# Side-chain changes in a minibinder against a bacterial rhodanese-like protein

The surface covered by the binder, on a bacterial rhodanese-like domain-containing protein, was assembled from helices, short strands and the loops between them. It combined aromatic and aliphatic side chains with polar, often charged, loop residues. The binder was a helical protein of 94 residues.

Target sequence: MMMSTKSLSPQETHSLLSNNTEAIYIDVRTVAEFATGHPRAKVVNIPILFRHPSKEETYPNQSFLTVVEDLYPKETPLVIGCGKGPRATQAAEQLVAAGYANVATLEGGYSGWKDNNLPTTKDNREGVSYVSLLMKVKRKGKKKAAH

Starting binder sequence: SFENLSAKELKRILRKIKKKAKKAKKENAGDPEKAKNAKNLAKFAKGIAEMKDEEEFQELLEVFGPMQIAFAFLQPLKALLPKKQFKKFMKEVQ

All structures and binding changes described here were computed rather than measured. Each candidate carried one mutation and was compared with the template, the best design up to that point. Residues belong to the binder unless marked as the target's.

1. Against the target, A to E at position 72 made for a worse predicted binder. The alanine, in helix 4, had rested on target Y130. Glutamate kept that contact and reached target F50, while Q68 lost its hydrogen bond to the backbone of target P60. A charged group was probably ill suited to these aromatic surroundings.

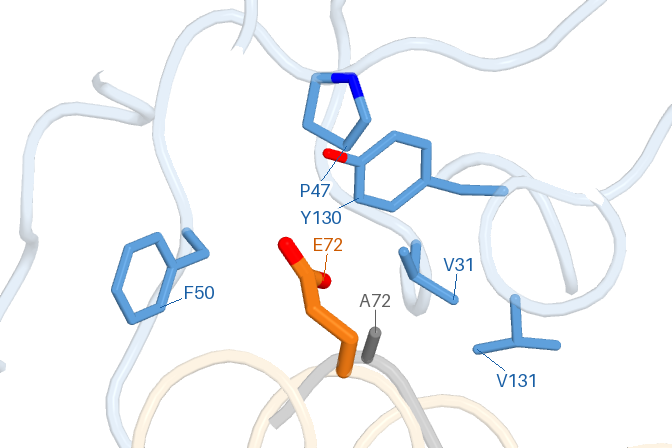
A to E at position 72 near target F50 and Y130, with the old side chain in gray, the new one in orange and target residues in blue. Throughout, dashed lines are the polar contacts of just the one model drawn; the description keeps to bonds found in a majority of the models.

2. L to V at position 41, when placed in the template, left predicted binding about where it was. This helix 2 leucine had only grazed target V131, and the shorter valine made no lasting contact. E33 and N37 lost hydrogen bonds to the target's T121–K122 segment and N40 gained one to target N124, with little net effect. The template was retained.

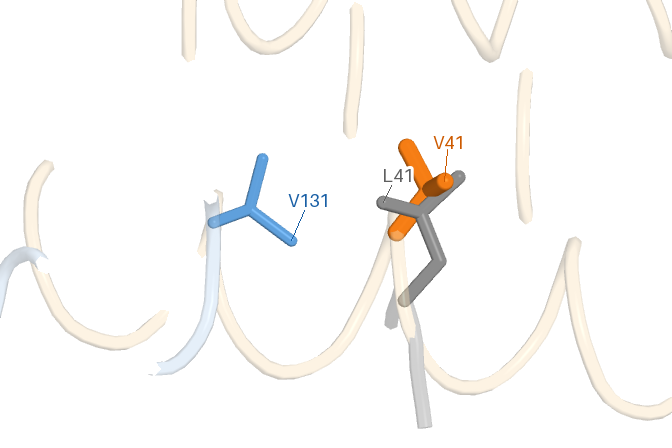
L to V at position 41, shown with target V131.

3. The binder was modified by L to Y at position 60, and its predicted affinity fell. From helix 3, leucine had packed against target L134, whereas tyrosine lay against target K138 instead. The larger ring may have fitted poorly where two aliphatic side chains had met.

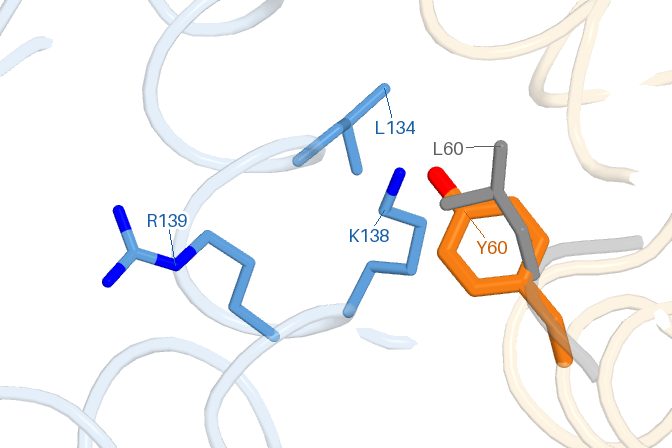
L to Y at position 60, shown with target L134, K138 and R139.

4. A to R at position 72 gave a far worse predicted binder. The variant could not be placed reliably on the target, so its contacts were unknown. Together with the glutamate result, this suggested that the space beside target Y130 accepted a methyl group much more readily than a long side chain of either charge.

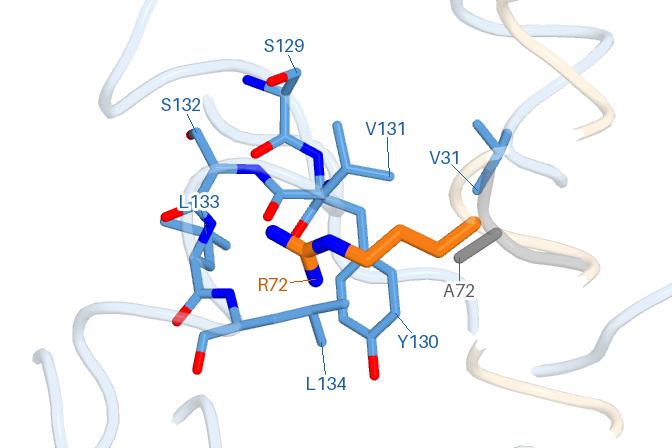
A to R at position 72, laid onto the template's pose near target V31 and S129–L134.

5. Introducing E to D at position 55 left modelled binding essentially unchanged. Neither acid made a persistent contact with the target from this part of helix 3, so shortening the side chain plausibly had little to disturb. The mutation was not kept.

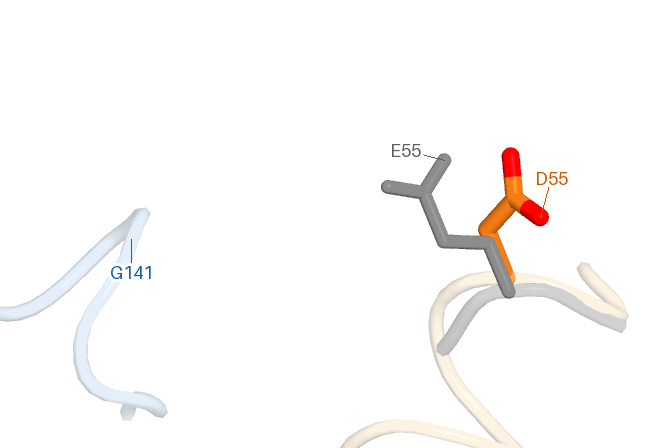
E to D at position 55, shown with target G141.

6. With F to M at position 73, the binder's computed affinity declined. Both side chains packed from helix 4 against target V131, although flexible methionine may have covered it less effectively than a rigid ring. E33 and N37 also lost hydrogen bonds, but the same losses had been tolerated in candidate 2.

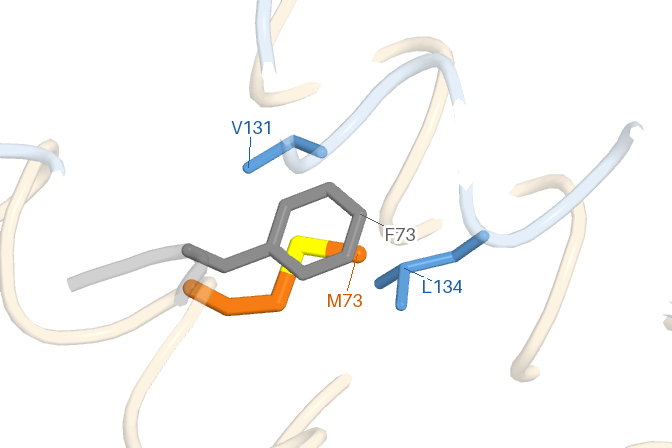
F to M at position 73, shown with target V131 and L134.

7. E to L at position 59 made for a weaker binder in the prediction. The helix 3 glutamate had lightly brushed target G141 and K142; leucine packed on target R139, and E3 lost its hydrogen bond to target Y59. Because this stretch of the target was rich in lysine and arginine, removing a negative charge may have cost a diffuse attraction.

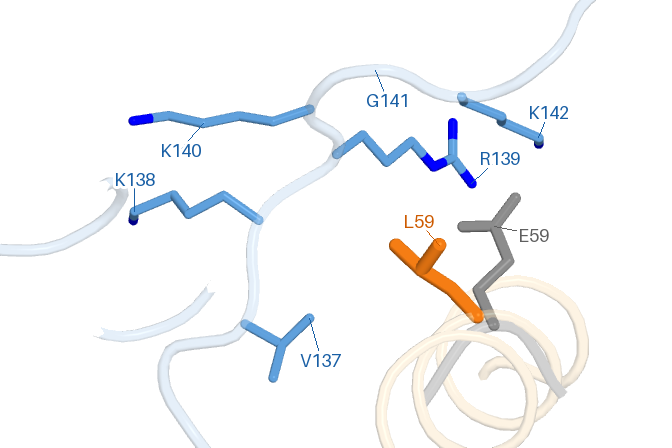
L in place of E at position 59, beside target residues V137–K142.

8. F to L at position 73, placed in the template, shifted predicted binding sharply for the worse. Leucine still met target V131, while Q75 lost its hydrogen bond to the backbone of target A32. As with methionine, hydrophobic character alone appeared insufficient to replace the phenyl ring.

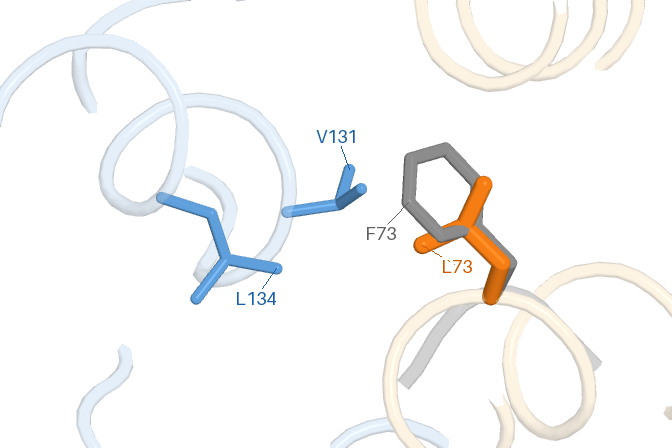
F to L at position 73, shown with target V131 and L134.

9. The binder received F to D at position 71, and its predicted affinity held roughly steady. This helix 4 ring had packed against target F50, H52, P53 and Y59. Aspartate retained only P53 and Y59 of these, hydrogen bonding to the latter. Meanwhile, F2 reached target P53, and E3 exchanged an approach to like-charged target E57 for a salt bridge with target K55. These gains may have offset the lost packing, but the template stayed as it was.

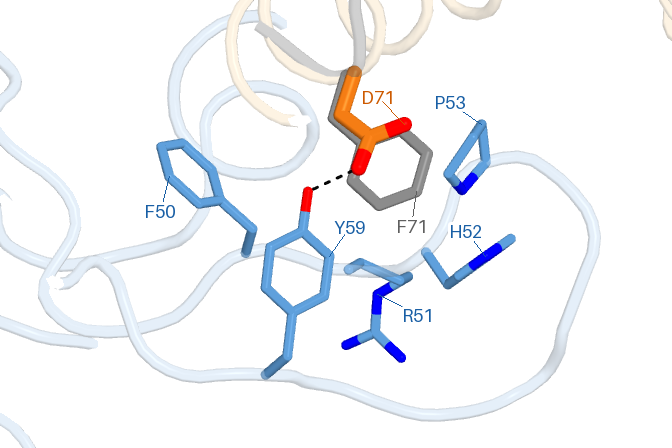
F to D at position 71, shown with target F50–P53 and Y59.

10. Against the target, L to W at position 60 produced a poorer predicted binder. Tryptophan kept the packing on target L134, hydrogen bonded to its backbone and reached target R139. However, I48 lost contact with target L134, as did the Q75 side chain its packing on target V31. Both aromatic replacements seemed too bulky here, whatever contacts they added.

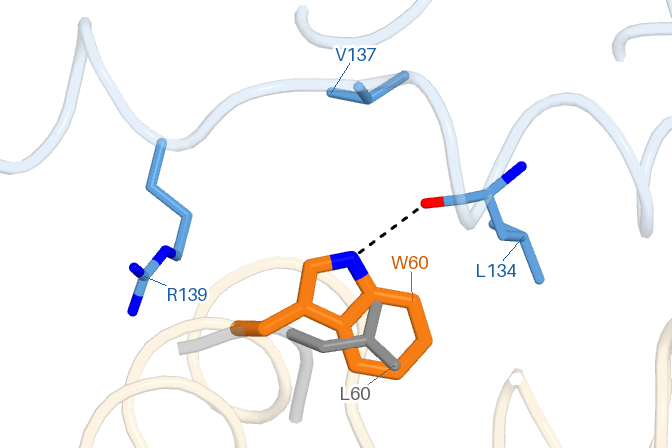
L to W at position 60, shown with target L134, V137 and R139.

11. E to D at position 33 left computed binding much as before. The helix 2 glutamate had hydrogen bonded to target T121 and the backbone of target K122, whereas the shorter aspartate merely rested against K122. Those bonds therefore appeared to contribute little, and the template was unchanged.

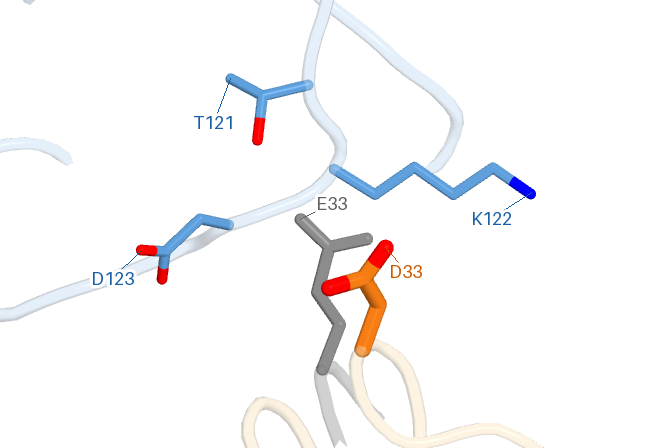
E to D at position 33, shown with target T121, K122 and D123.

12. Through F to R at position 44, the binder lost predicted affinity. Phenylalanine in helix 2 had covered target E126, V131 and S132. Arginine still touched V131 and formed a salt bridge with E126, but the existing bridge from K43 to that glutamate disappeared. The mutation thus seemed to sacrifice aromatic packing merely to replace one ion pair with another.

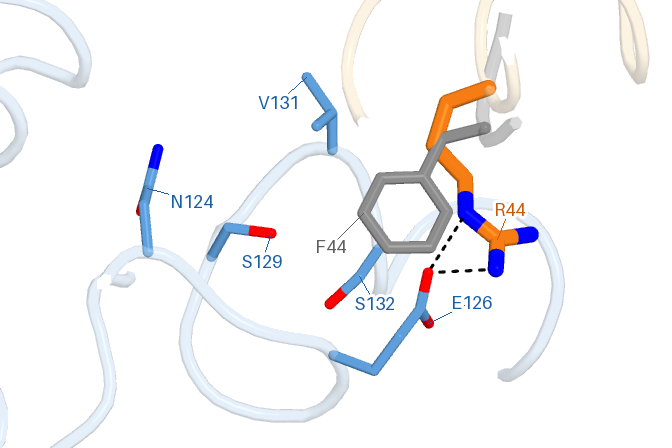
F to R at position 44, shown with target E126, V131 and S132.

13. F to I at position 73 made for a much worse predicted binder. Contact with target V131 again persisted, while I48 lost its packing on target L134. The contacts alone did not explain so large a decline. Since methionine, leucine and isoleucine had all fared worse, the ring's size and flat shape probably mattered.

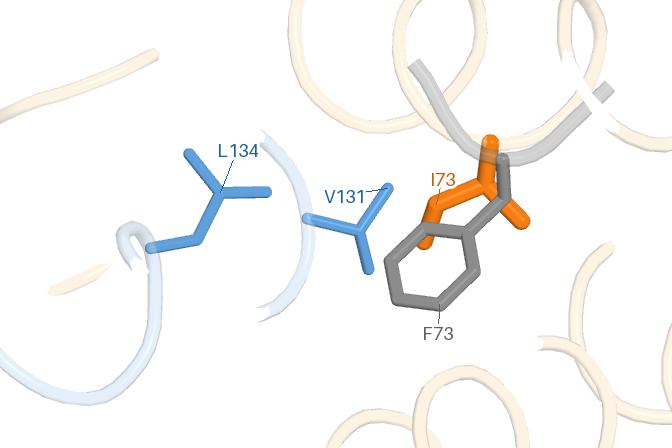
F to I at position 73, shown with target V131 and L134.

14. Q to Y at position 75, once in the template, shifted modelled binding very unfavorably. From helix 4, glutamine had packed on target V31 and A32 and hydrogen bonded to the backbones of target A32 and R51. Tyrosine lay against target A32 and P53 without either bond. The slender amide apparently linked separate stretches of target backbone in a way the ring could not.

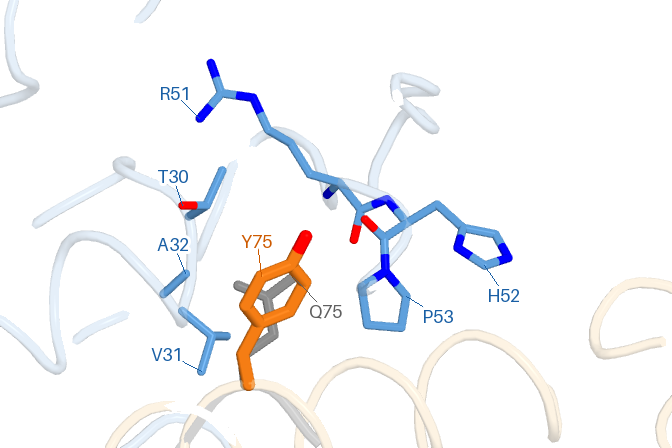
Q to Y at position 75, shown with target T30–A32 and R51–P53.

15. The binder was modified by K to M at position 78, and its predicted affinity rose. Lysine in helix 4 had only skimmed target P53, and methionine made similarly slight contact with target A32. An uncharged side chain may have suited these nonpolar neighbors, although the contacts offered no firm explanation. This candidate became the template.

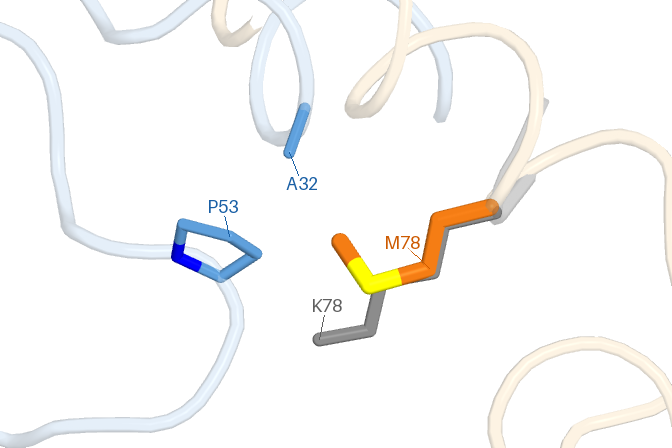
K to M at position 78, shown with target A32 and P53.

16. F to I at position 64 yielded a far weaker predicted binder than the new template. The helix 3 phenylalanine had packed among target S63, V67, Y130, L134 and V137, of which isoleucine packed only on L134. Q68 also lost hydrogen bonds to the backbones of target P60 and Q62, though it gained one to target S63. The smaller, branched side chain probably left this largely hydrophobic pocket underfilled.

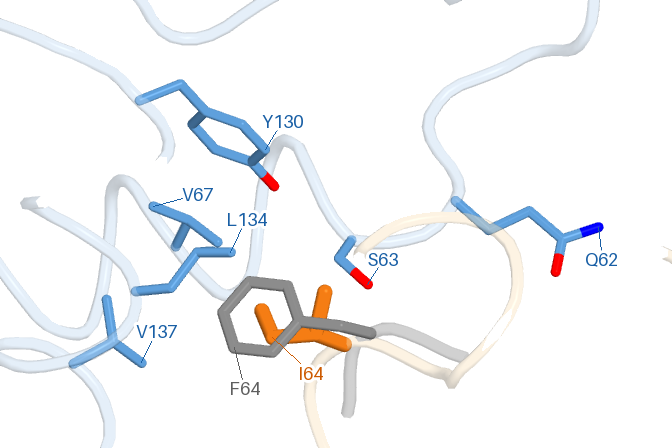
F to I at position 64, shown with target S63, V67, Y130, L134 and V137.

17. A to L at position 38, when placed in the template, shifted predicted binding favorably. Neither residue maintained contact with the target from helix 2. Nearby, N37 and N40 gained hydrogen bonds to target N124, and F2 gained packing on target P53. The effect was presumably indirect, perhaps arising from firmer packing within the binder. The mutation was carried forward.

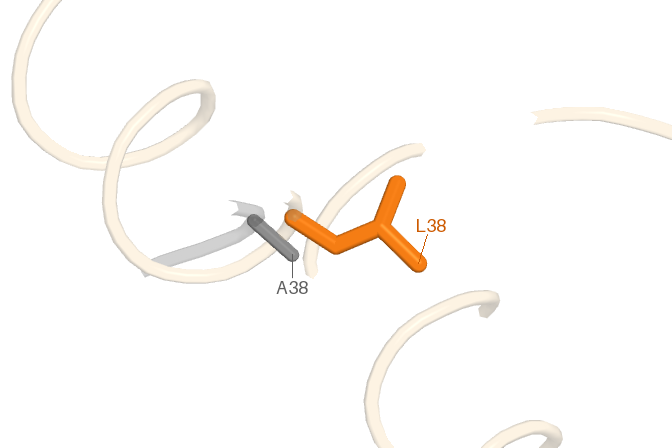
A to L at position 38, with no target residue close enough to be drawn.

The best design overall combined K to M at position 78 with A to L at position 38. It was predicted to bind far better than the starting design, with a confidently modelled interface.

Final binder sequence: SFENLSAKELKRILRKIKKKAKKAKKENAGDPEKAKNLKNLAKFAKGIAEMKDEEEFQELLEVFGPMQIAFAFLQPLMALLPKKQFKKFMKEVQ

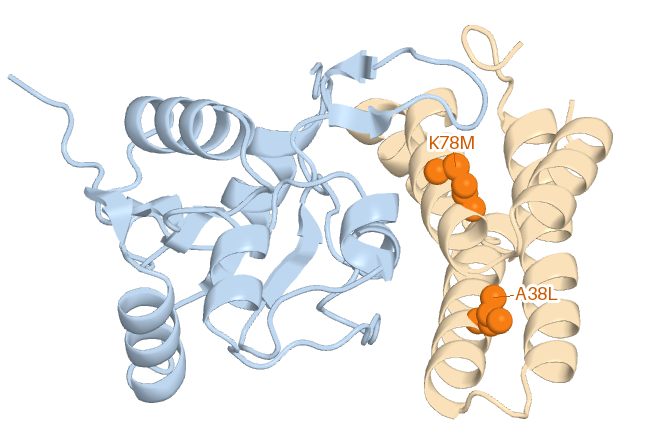
The final complex, with the target in pale blue, the binder in pale orange and the side chains that differ from the start as orange spheres.

Taken together, the predictions favored a binder that covered the target's Y130–M135 helix with closely fitted nonpolar side chains. This meant phenylalanine at position 64 in the pocket by target V67, Y130 and L134, phenylalanine at 44 and 73 against target V131, leucine at 60 against target L134, and alanine at 72 against target Y130. They also favored glutamine at 75, bonded to the target backbone, and an acid at 59 near the target's basic tail. Methionine at 78 and leucine at 38 were preferred despite little or no direct contact, while positions 33, 41, 55 and 71 tolerated the substitutions tried. The changes to avoid, by these predictions, were long charged side chains at 44 or 72, aromatic bulk at 60 or 75, loss of the acid at 59, and aliphatic replacements for the rings at 64 and 73.